# Tuning a nanobody against a bacterial DUF433-containing protein

Target, a bacterial protein containing DUF433: MNFVGRYIVTDPSICHGKPTFRGTRIFVKDVLEQVACGMAWESILEDWHGSITKEAITEAVQNHLRF

Starting nanobody, numbered sequentially along the chain: QVQLQESGGGSVQAGGSLTLSCAASGYPISRLDVGWFRQAPGKENEGVAAIDSSRGTTTYADSVKGRFTISRDNAKDTVYLRMNSLKPEDTAIYYCASISPLGEGSVLVLYWGQGTQVTVSS

A model of the two together, with the target as the first chain:
Amino acid sequence: MNFVGRYIVTDPSICHGKPTFRGTRIFVKDVLEQVACGMAWESILEDWHGSITKEAITEAVQNHLRF
Amino acid sequence: QVQLQESGGGSVQAGGSLTLSCAASGYPISRLDVGWFRQAPGKENEGVAAIDSSRGTTTYADSVKGRFTISRDNAKDTVYLRMNSLKPEDTAIYYCASISPLGEGSVLVLYWGQGTQVTVSS
């Protein structure tokens, strides 16, 4: 229902509305933690068996902000 | 779908005050975690203040603590940012946004407002 961007969604029926990648049950938070740990993006894609793309990770990174 | 509209921006002399408003439509503000962000020319977006939906807990960037106050009026579906003791370095486009907290002061922005300009002259 709630569409955040091209690749990221919030949907109350999926994972209690936590942000996930469209078409998956993969939490955006988990992928952002992999990026923050310095994982090569190719390795991140392999960890998720190709279920997400570099473009999806880019969208997550672009909308990730700190206080 | 939620829509957020900022208002209240403008020009002010250093030391002055402004209050920004963020009006929500399409979804009740009482169910949103809301943040204020700003972008100065040539700089990345910076988190300014946030208020959560559950307990109304507020968070502030160190650069604005003691000068800015975030608040929410659920009856008006509006979040406010009261800015006191303004400095030239507060000059920026200010955005309200619906956010999802990620822990450790980190958030994912879900929906951006359109932005309102604040200019502080010396």
């Amino acid at each position: 229902m709630n569409f955040v961007g091209r690749y990221i969604v919030t949907d109350p029926s999926i994972c209690h509305g936590k942000p996930t990648f469209r078409g998956t049950r993969i939490f955006v938070k988990d992928v952002l933690e992999q990026v923050a740990c310095g994982m090569a993006w190719e390795s991140i894609l392999e960890d998720w068996h190709g279920s997400i793309t570099k473009e999806a990770i880019t969208e997550a990174v672009q909308n990730h902000l700190r206080f | 779908q939620v829509q957020l509209q900022e208002s209240g921006g403008g020009s002010v002399q250093a030391g002055g005050s402004l209050t920004l408003s963020c009006a929500a439509s399409g979804y009740p503000i009482s169910r949103l975690d809301v943040g204020w962000f700003r972008q100065a020319p040539g700089k990345e977006n910076e988190g300014v203040a946030a208020i959560d939906s559950s307990r109304g807990t507020t968070t502030y960037a160190d650069s604005v603590k003691g000068r800015f106050t975030i608040s929410r009026d659920n009856a008006k579906d509006t979040v406010y940012l009261r800015m006191n003791s303004l400095k030239p370095e507060d000059t920026a486009i200010y955005y309200c946004a619906s956010i999802s907290p990620l822990g450790e002061g980190s958030v994912l922005v879900l929906y951006w407002g359109q932005g309102t300009q604040v200019t502080v002259s010396s």

Nothing here is measured: all structures and effects on binding are a model's predictions.

## Ser100 to Phe, Leu102 to Phe, Leu108 to Gly

Problem: Do these swaps in the nanobody's CDR3 loop improve binding to the target?

Solution: No, predicted binding is far worse, so the starting design remains the reference. The variant cannot be placed reliably on the target. Leu108 originally rests against target Pro19, Val28 and Asn63, and glycine has no side chain to fill that space, though either bulky phenylalanine could also contribute.

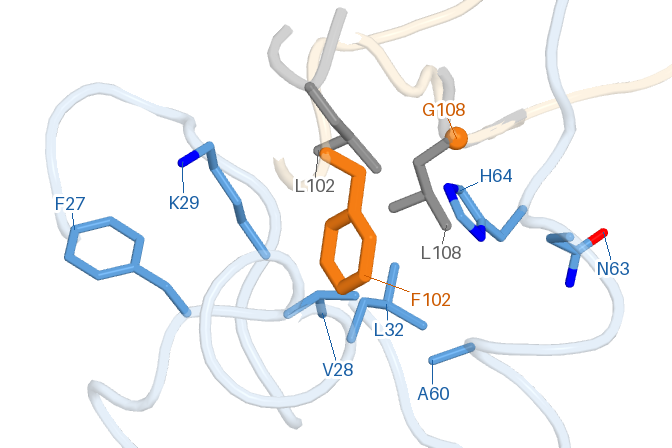
Leu108 to Gly and Leu102 to Phe, overlaid on the earlier pose, with old side chains gray, new ones orange, and target residues, including Val28, Lys29 and Asn63, blue. In every panel, a dashed line is a polar contact in that particular model; only those that persist from model to model count as bonds in the text.

## Arg31 to Asp, Ser54 to Asp, Ser100 to Ala

Problem: Quick check on these swaps, one per CDR: gain, loss, or wash?

Solution: A predicted gain, and this variant becomes the reference. Positions 31 and 54 make no lasting contact before or after, and Ala100 meets target Pro19 just as serine does. Framework Trp112 even loses its hydrogen bond to target Asn63. The nanobody becomes more negative, but the contacts do not explain the gain.

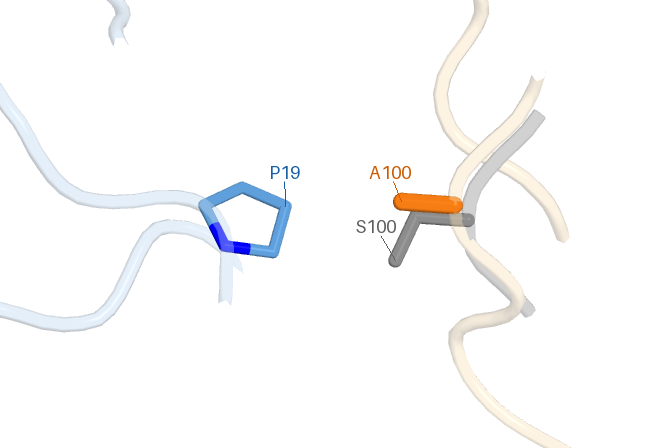
Ser100 to Ala beside target Pro19.

## Leu102 to Met, Gly105 to Ser, Tyr111 to Trp

Problem: Assume these CDR3 swaps are introduced. Is binding predicted to drop?

Solution: No, it is predicted to stay about level, and the reference stands. Met102 keeps leucine's contact with target Lys29 and adds Pro19, Val28 and His64. Trp111 leans more fully on target Phe3, while Ser105 preserves the backbone hydrogen bond to target Phe67. Extra contacts alone do not guarantee an improvement.

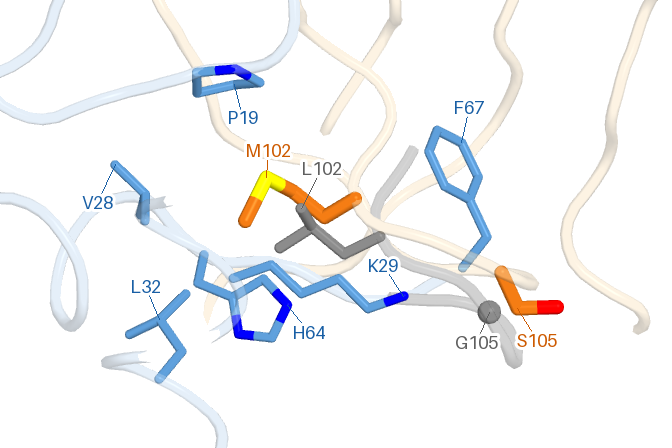
Leu102 to Met and Gly105 to Ser near target Pro19, Val28, Lys29, His64 and Phe67.

## Tyr27 to Leu, Ser106 to Thr, Leu110 to Trp

Problem: Rate these CDR1 and CDR3 swaps: helpful, harmful, or neutral?

Solution: Harmful to predicted binding, so they are dropped. Thr106 touches target His64 but lacks serine's hydrogen bond to it and its contact with target Arg66. The larger Trp110 trades target Thr10 for Asn2, Phe3 and Val4, and the nanobody's Val107 stops packing against target Leu65. Position 27 stays unengaged, suggesting that the cost lies in a disturbed CDR3.

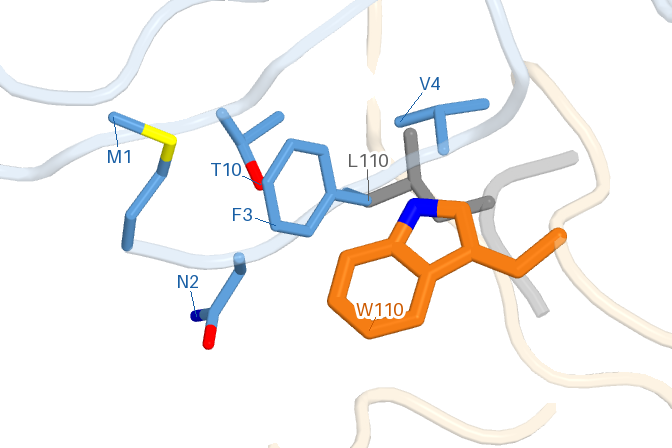
Leu110 to Trp near target Asn2, Phe3, Val4 and Thr10.

## Ser106 to Arg, Val107 to Leu

Problem: Is this CDR3 variant worth pursuing for binding?

Solution: No, it is predicted to bind far worse, and no dependable complex emerges. In the reference, Ser106 hydrogen-bonds to target His64 beside Arg66, and Val107 lies against target Leu65 and Phe67. Arginine may bring like charges together, though its effect cannot be separated from leucine's.

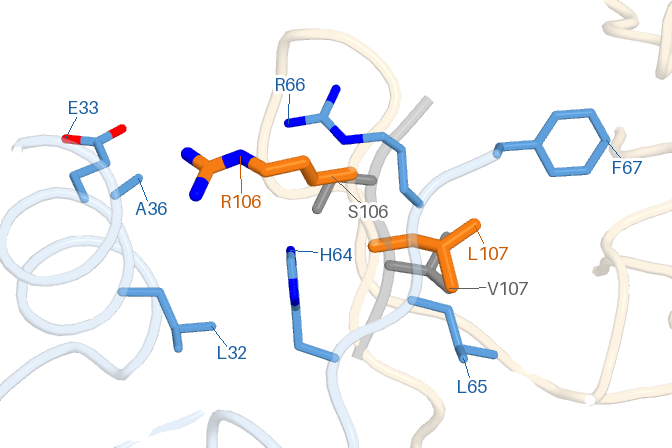
Ser106 to Arg and Val107 to Leu along target His64, Leu65, Arg66 and Phe67.

## Gly105 to Trp, Ser106 to Ile, Leu110 to Glu

Problem: Do these CDR3 swaps improve binding?

Solution: No, modelled binding is far worse, and the nanobody's placement is uncertain. Tryptophan adds bulk where Gly105 pairs with the backbone of target Phe67, isoleucine lacks a hydroxyl for target His64, and glutamate puts a charge where Leu110 meets target Thr10. Any of these could matter.

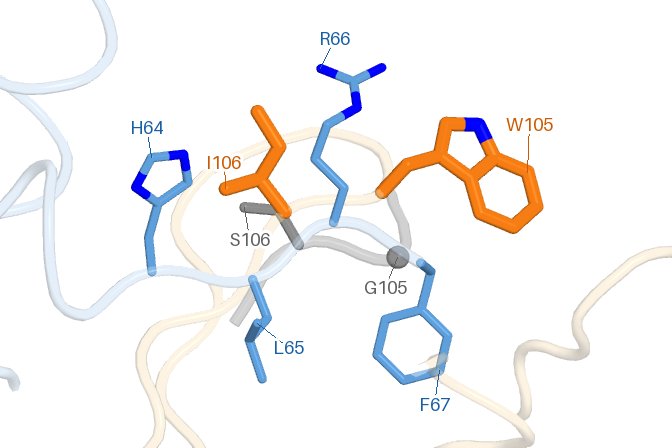
Gly105 to Trp and Ser106 to Ile beside target His64 through Phe67.

## Leu102 to Lys, Gly105 to Ala, Leu108 to Tyr

Problem: Quick check on this CDR3 trio: gain, loss, or wash?

Solution: A large predicted loss, with no trustworthy structure to inspect. Leu102 sits against target Lys29, which could repel another lysine. Tyrosine may be too large for Leu108's niche among target Pro19, Val28 and Asn63. Alanine seems less suspect, since serine at 105 appears tolerated.

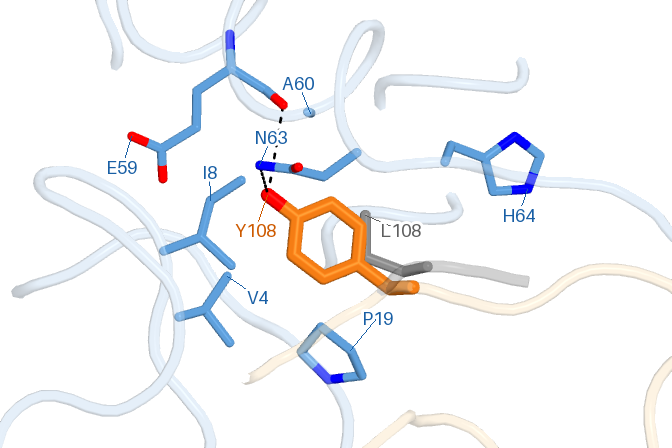
Leu108 to Tyr among target Ile8, Pro19, Ala60 and Asn63.

## Ala50 to Asp, Val107 to Ser

Problem: Assume these CDR2 and CDR3 swaps are made. Is binding predicted to drop?

Solution: Yes, it is predicted to drop steeply, and the variant finds no convincing position. Ala50 and Val107 both cover target Phe67 in the reference, with valine also touching target Leu65. A carboxylate and a hydroxyl are probably poor partners for this greasy patch.

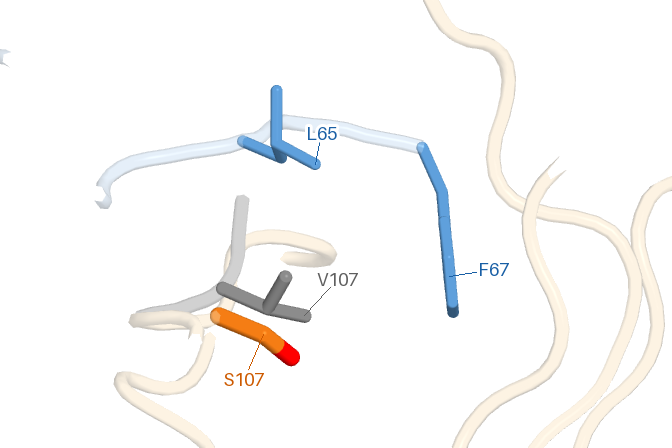
Val107 to Ser beside target Leu65 and Phe67.

## Glu104 to Asp, Val107 to Tyr, Leu110 to Tyr

Problem: Rate this CDR3 combination: helps, hurts, or neutral?

Solution: It helps predicted binding greatly and becomes the reference. Where Leu110 touches target Thr10, Tyr110 reaches target Gly5, Glu59 and Asn63 and hydrogen-bonds to Glu59. Glu104 only grazes target Arg66, whereas Asp104 forms a salt bridge with it and contacts target Lys29. Tyr107 keeps the backbone bond to target Leu65 and the contact with Phe67, but stops packing against Leu65. The new polar links plausibly drive the gain, although no swap is tested alone.

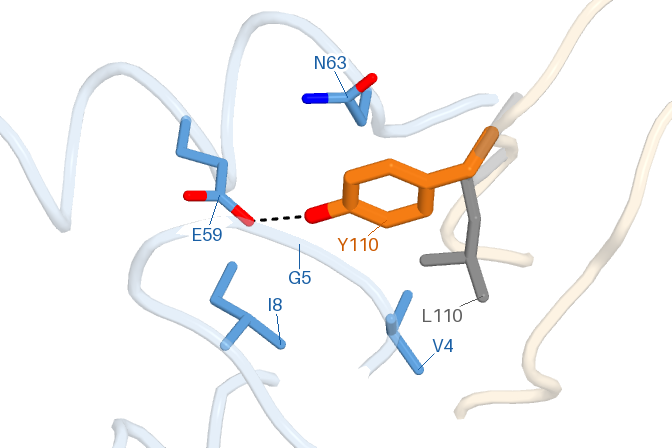
Leu110 to Tyr near target Gly5, Glu59 and Asn63, with the old nanobody overlaid on the new pose.

## Val109 to Ile, Tyr110 to Ala

Problem: Is this pair of neighboring swaps worth pursuing?

Solution: No, predicted binding is far worse. Ile109 retains valine's backbone bond to target Asn63 and its contact with Leu65. Ala110, however, loses the tyrosine's contacts and merely brushes target Val4. Hydrogen bonds from Gly105 to target Phe67 and from Tyr111 to target Val4 also vanish, suggesting a wider loosening of CDR3.

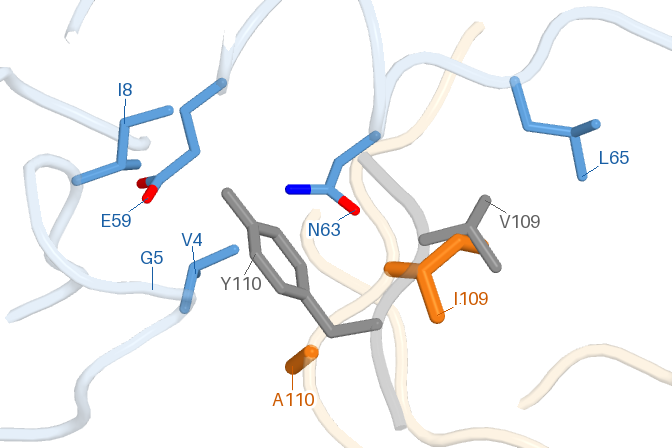
Val109 to Ile and Tyr110 to Ala near target Val4, Glu59, Asn63 and Leu65.

## Pro101 to Trp, Tyr107 to Val

Problem: Does this CDR3 pair improve binding?

Solution: Yes, predicted binding improves, making this the new reference. Pro101 hardly reaches target Pro19, while Trp101 settles against target Phe67. The restored Val107 keeps its backbone bond and packs against target Leu65 instead of Phe67, and Leu108 regains contact with target Asn63. The two swaps may work by sharing the hydrophobic patch between them.

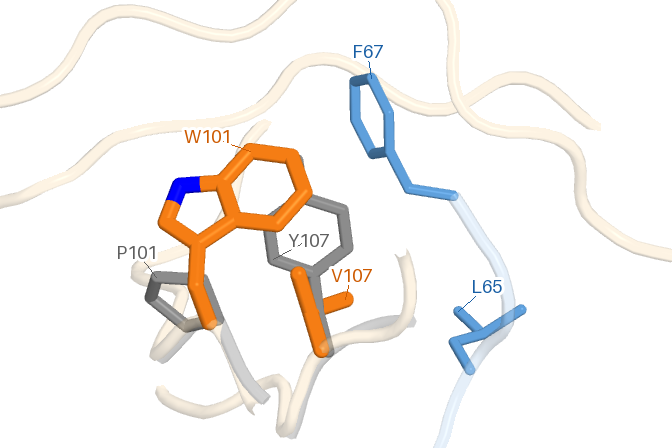
Pro101 to Trp and Tyr107 to Val beside target Leu65 and Phe67.

## Tyr27 to Phe, Leu108 to Gln

Problem: Quick check on these CDR1 and CDR3 swaps: gain, loss, or wash?

Solution: A large computed loss. Either ring at 27 touches target Met1, which points to position 108. Glutamine hydrogen-bonds to the backbone of target Ala60 but gives up leucine's contacts with target Ile8, Pro19 and His64. That bond apparently cannot repay the lost packing in a largely nonpolar pocket.

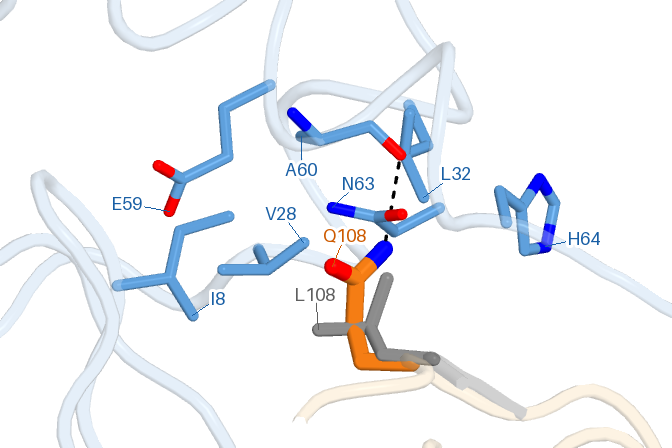
Leu108 to Gln among target Ile8, Val28, Ala60, Asn63 and His64.

## Ala50 to Ser, Leu102 to Glu

Problem: Assume these CDR2 and CDR3 swaps are introduced. Is binding predicted to drop?

Solution: Yes, a sharp drop is predicted, and the bound arrangement is unresolved. In the reference, Ala50 touches target Phe67, and Leu102 covers target Pro19, Val28 and Lys29. Both swaps put polar groups against nonpolar surfaces, which likely outweighs any attraction between glutamate and that lysine.

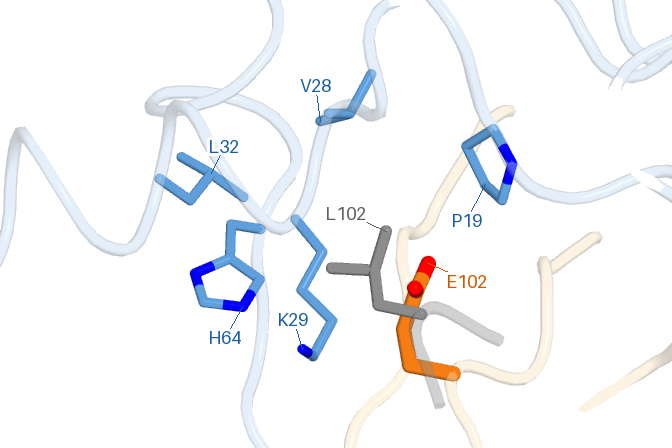
Leu102 to Glu, overlaid on the earlier pose, near target Pro19, Val28 and Lys29.

## Asp31 to Ser, Leu102 to Trp

Problem: Rate this CDR1 and CDR3 pair: helps, hurts, or neutral?

Solution: It hurts predicted binding badly, leaving no reliable view of the complex. Asp31 only skims target Met1, so the likelier cause is tryptophan crowding leucine's place beside target Pro19, Val28 and Lys29. Losing the charge at 31 may also matter.

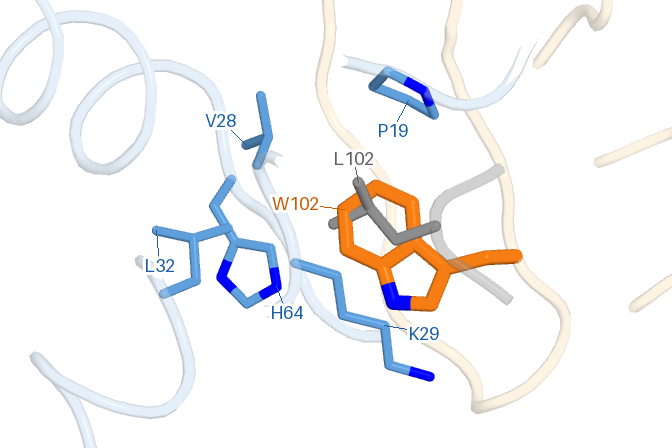
Leu102 to Trp near target Pro19, Val28, Lys29 and Leu32.

## Asp31 to Arg, Trp101 to Pro, Tyr110 to Leu

Problem: Is a variant restoring these starting residues worth pursuing?

Solution: No, it is expected to bind far worse. Pro101 abandons tryptophan's contact with target Phe67, and Leu110 falls back to target Thr10, losing the hydrogen bond to Glu59. Arg31 has no stable partner. The result supports a role for the two aromatics without dividing the credit.

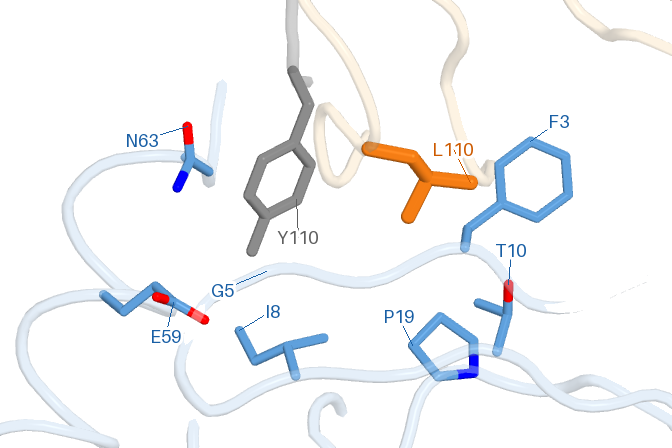
Tyr110 to Leu near target Phe3, Thr10, Glu59 and Asn63.

## Gly103 to Tyr, Ser106 to Asp, Val109 to Ile

Problem: Do these CDR3 swaps improve binding?

Solution: No, they make predicted binding far worse. Locally they look attractive: Tyr103 gains contact with target Lys29, Asp106 keeps the hydrogen bond to target His64 and adds a salt bridge to Arg66, and Ile109 preserves valine's contacts. However, Tyr110 stops packing against target Glu59 and Asn63. The neighboring isoleucine may unsettle it, but the contacts offer only a partial explanation.

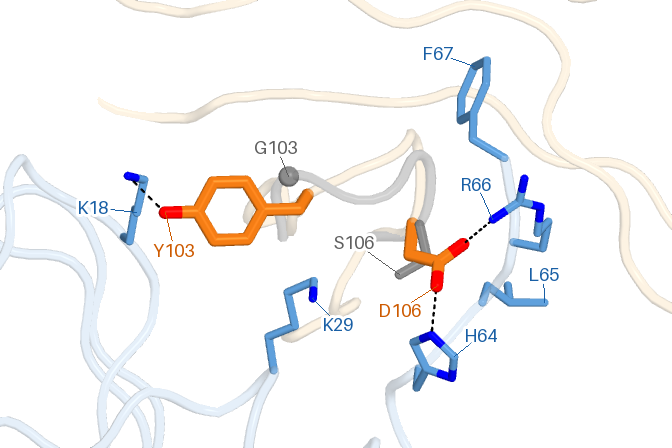
Gly103 to Tyr and Ser106 to Asp near target Lys29, His64 and Arg66.

## Gly103 to Glu, Asp104 to Ser, Tyr110 to Phe

Problem: Quick check on these CDR3 swaps: gain, loss, or wash?

Solution: A predicted loss. Ser104 gives up aspartate's contact with target Lys29 and its unfavorable closeness to target Glu33, but Glu103 takes on both. Phe110 keeps target Phe3 and adds Ile8 while losing Gly5, Glu59 and Asn63. Without a hydroxyl it cannot hydrogen-bond to target Glu59, suggesting that a ring alone is insufficient.

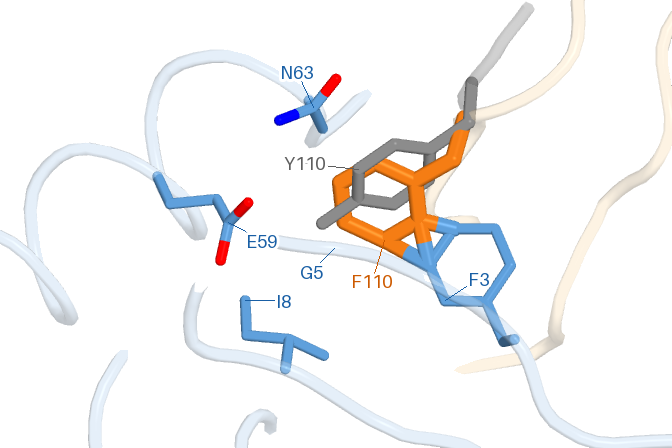
Tyr110 to Phe near target Phe3, Ile8 and Glu59.

## Ala100 to Ile, Val109 to Ile, Tyr110 to Leu

Problem: Assume these CDR3 swaps are made. Is binding predicted to drop?

Solution: Yes, it is predicted to fall a long way. Ile100 trades target Phe3 for Thr10 and Pro19, and Ile109 adds packing against target Asn63. Leu110 scarcely reaches the target and cannot bond to its Glu59. Losing tyrosine is again a plausible cause, though every variant with Ile109 also fares poorly.

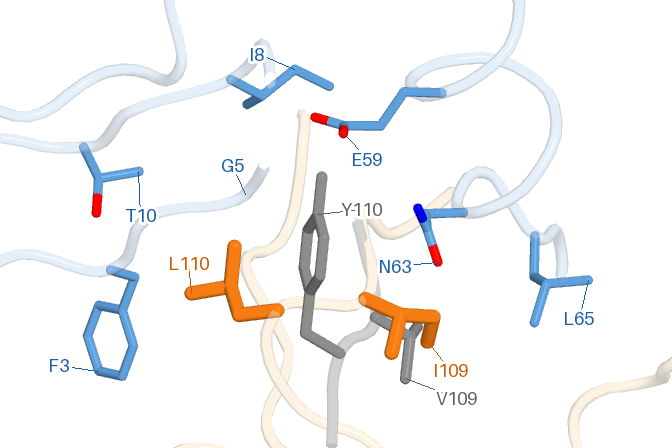
Val109 to Ile and Tyr110 to Leu near target Phe3, Glu59, Asn63 and Leu65.

## Asp33 to Asn, Ala100 to Ser, Tyr110 to Asn

Problem: Rate this CDR1 and CDR3 combination: helps, hurts, or neutral?

Solution: It hurts modelled binding severely. Nanobody position 33 stays unengaged, and Ser100 shifts from target Phe3 to Pro19. Asn110 retains only target Phe3, probably being too short to reach Glu59. Nearby, Leu102 loses target Val28 and Asp104 loses target Lys29.

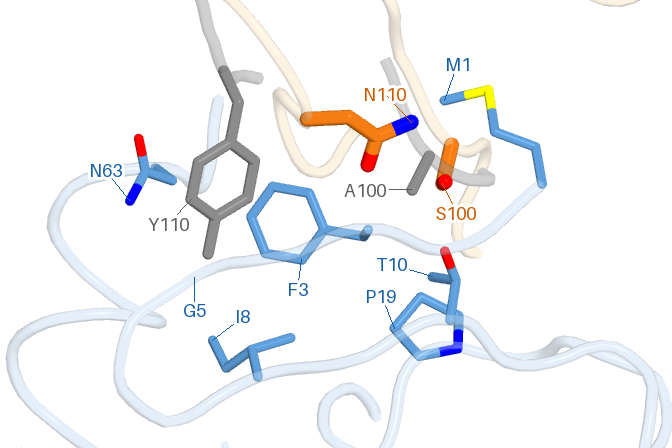
Ala100 to Ser and Tyr110 to Asn near target Phe3, Gly5, Pro19 and Asn63.

## The final design and what the predictions favor

The best design is the reference established by Pro101 to Trp and Tyr107 to Val, and it is predicted to bind far better than the start. It carries Arg31 to Asp, Ser54 to Asp, Ser100 to Ala, Pro101 to Trp, Glu104 to Asp and Leu110 to Tyr.

Final nanobody: QVQLQESGGGSVQAGGSLTLSCAASGYPISDLDVGWFRQAPGKENEGVAAIDSDRGTTTYADSVKGRFTISRDNAKDTVYLRMNSLKPEDTAIYYCASIAWLGDGSVLVYYWGQGTQVTVSS

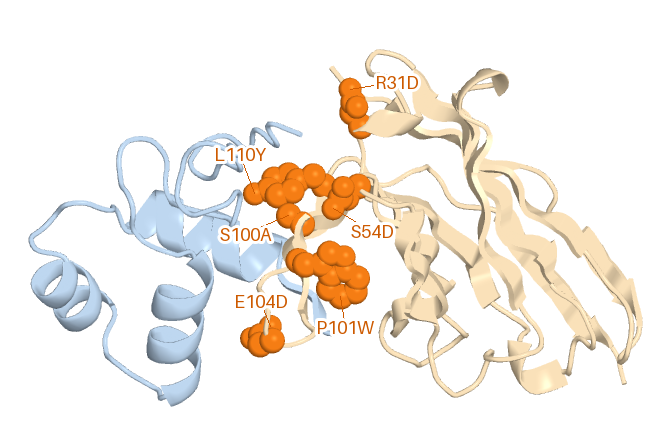
The final complex, with the target pale blue, the nanobody pale orange, and side chains that differ from the start as orange spheres.

The predictions favor a CDR3 that runs alongside the target's terminal strand. Gly105, Val107 and Val109 make backbone hydrogen bonds to target Phe67, Leu65 and Asn63, respectively, while the small Ser106 bonds to target His64.

Around that pairing, they favor medium-sized hydrophobic side chains, Leu102 and Leu108, against target Pro19 and Val28. Target Leu65 and Phe67 suit nonpolar cover from the nanobody's Phe37, Ala50, Trp101 and Val107. At 110 they favor tyrosine, with a ring for packing and a hydroxyl for target Glu59.

They argue against polar or charged residues at 50, 102, 107 and 108, large rings at 102 or 108, and replacing Ser106, Val109 or Tyr110. Because every variant combines swaps, each of these preferences remains an inference.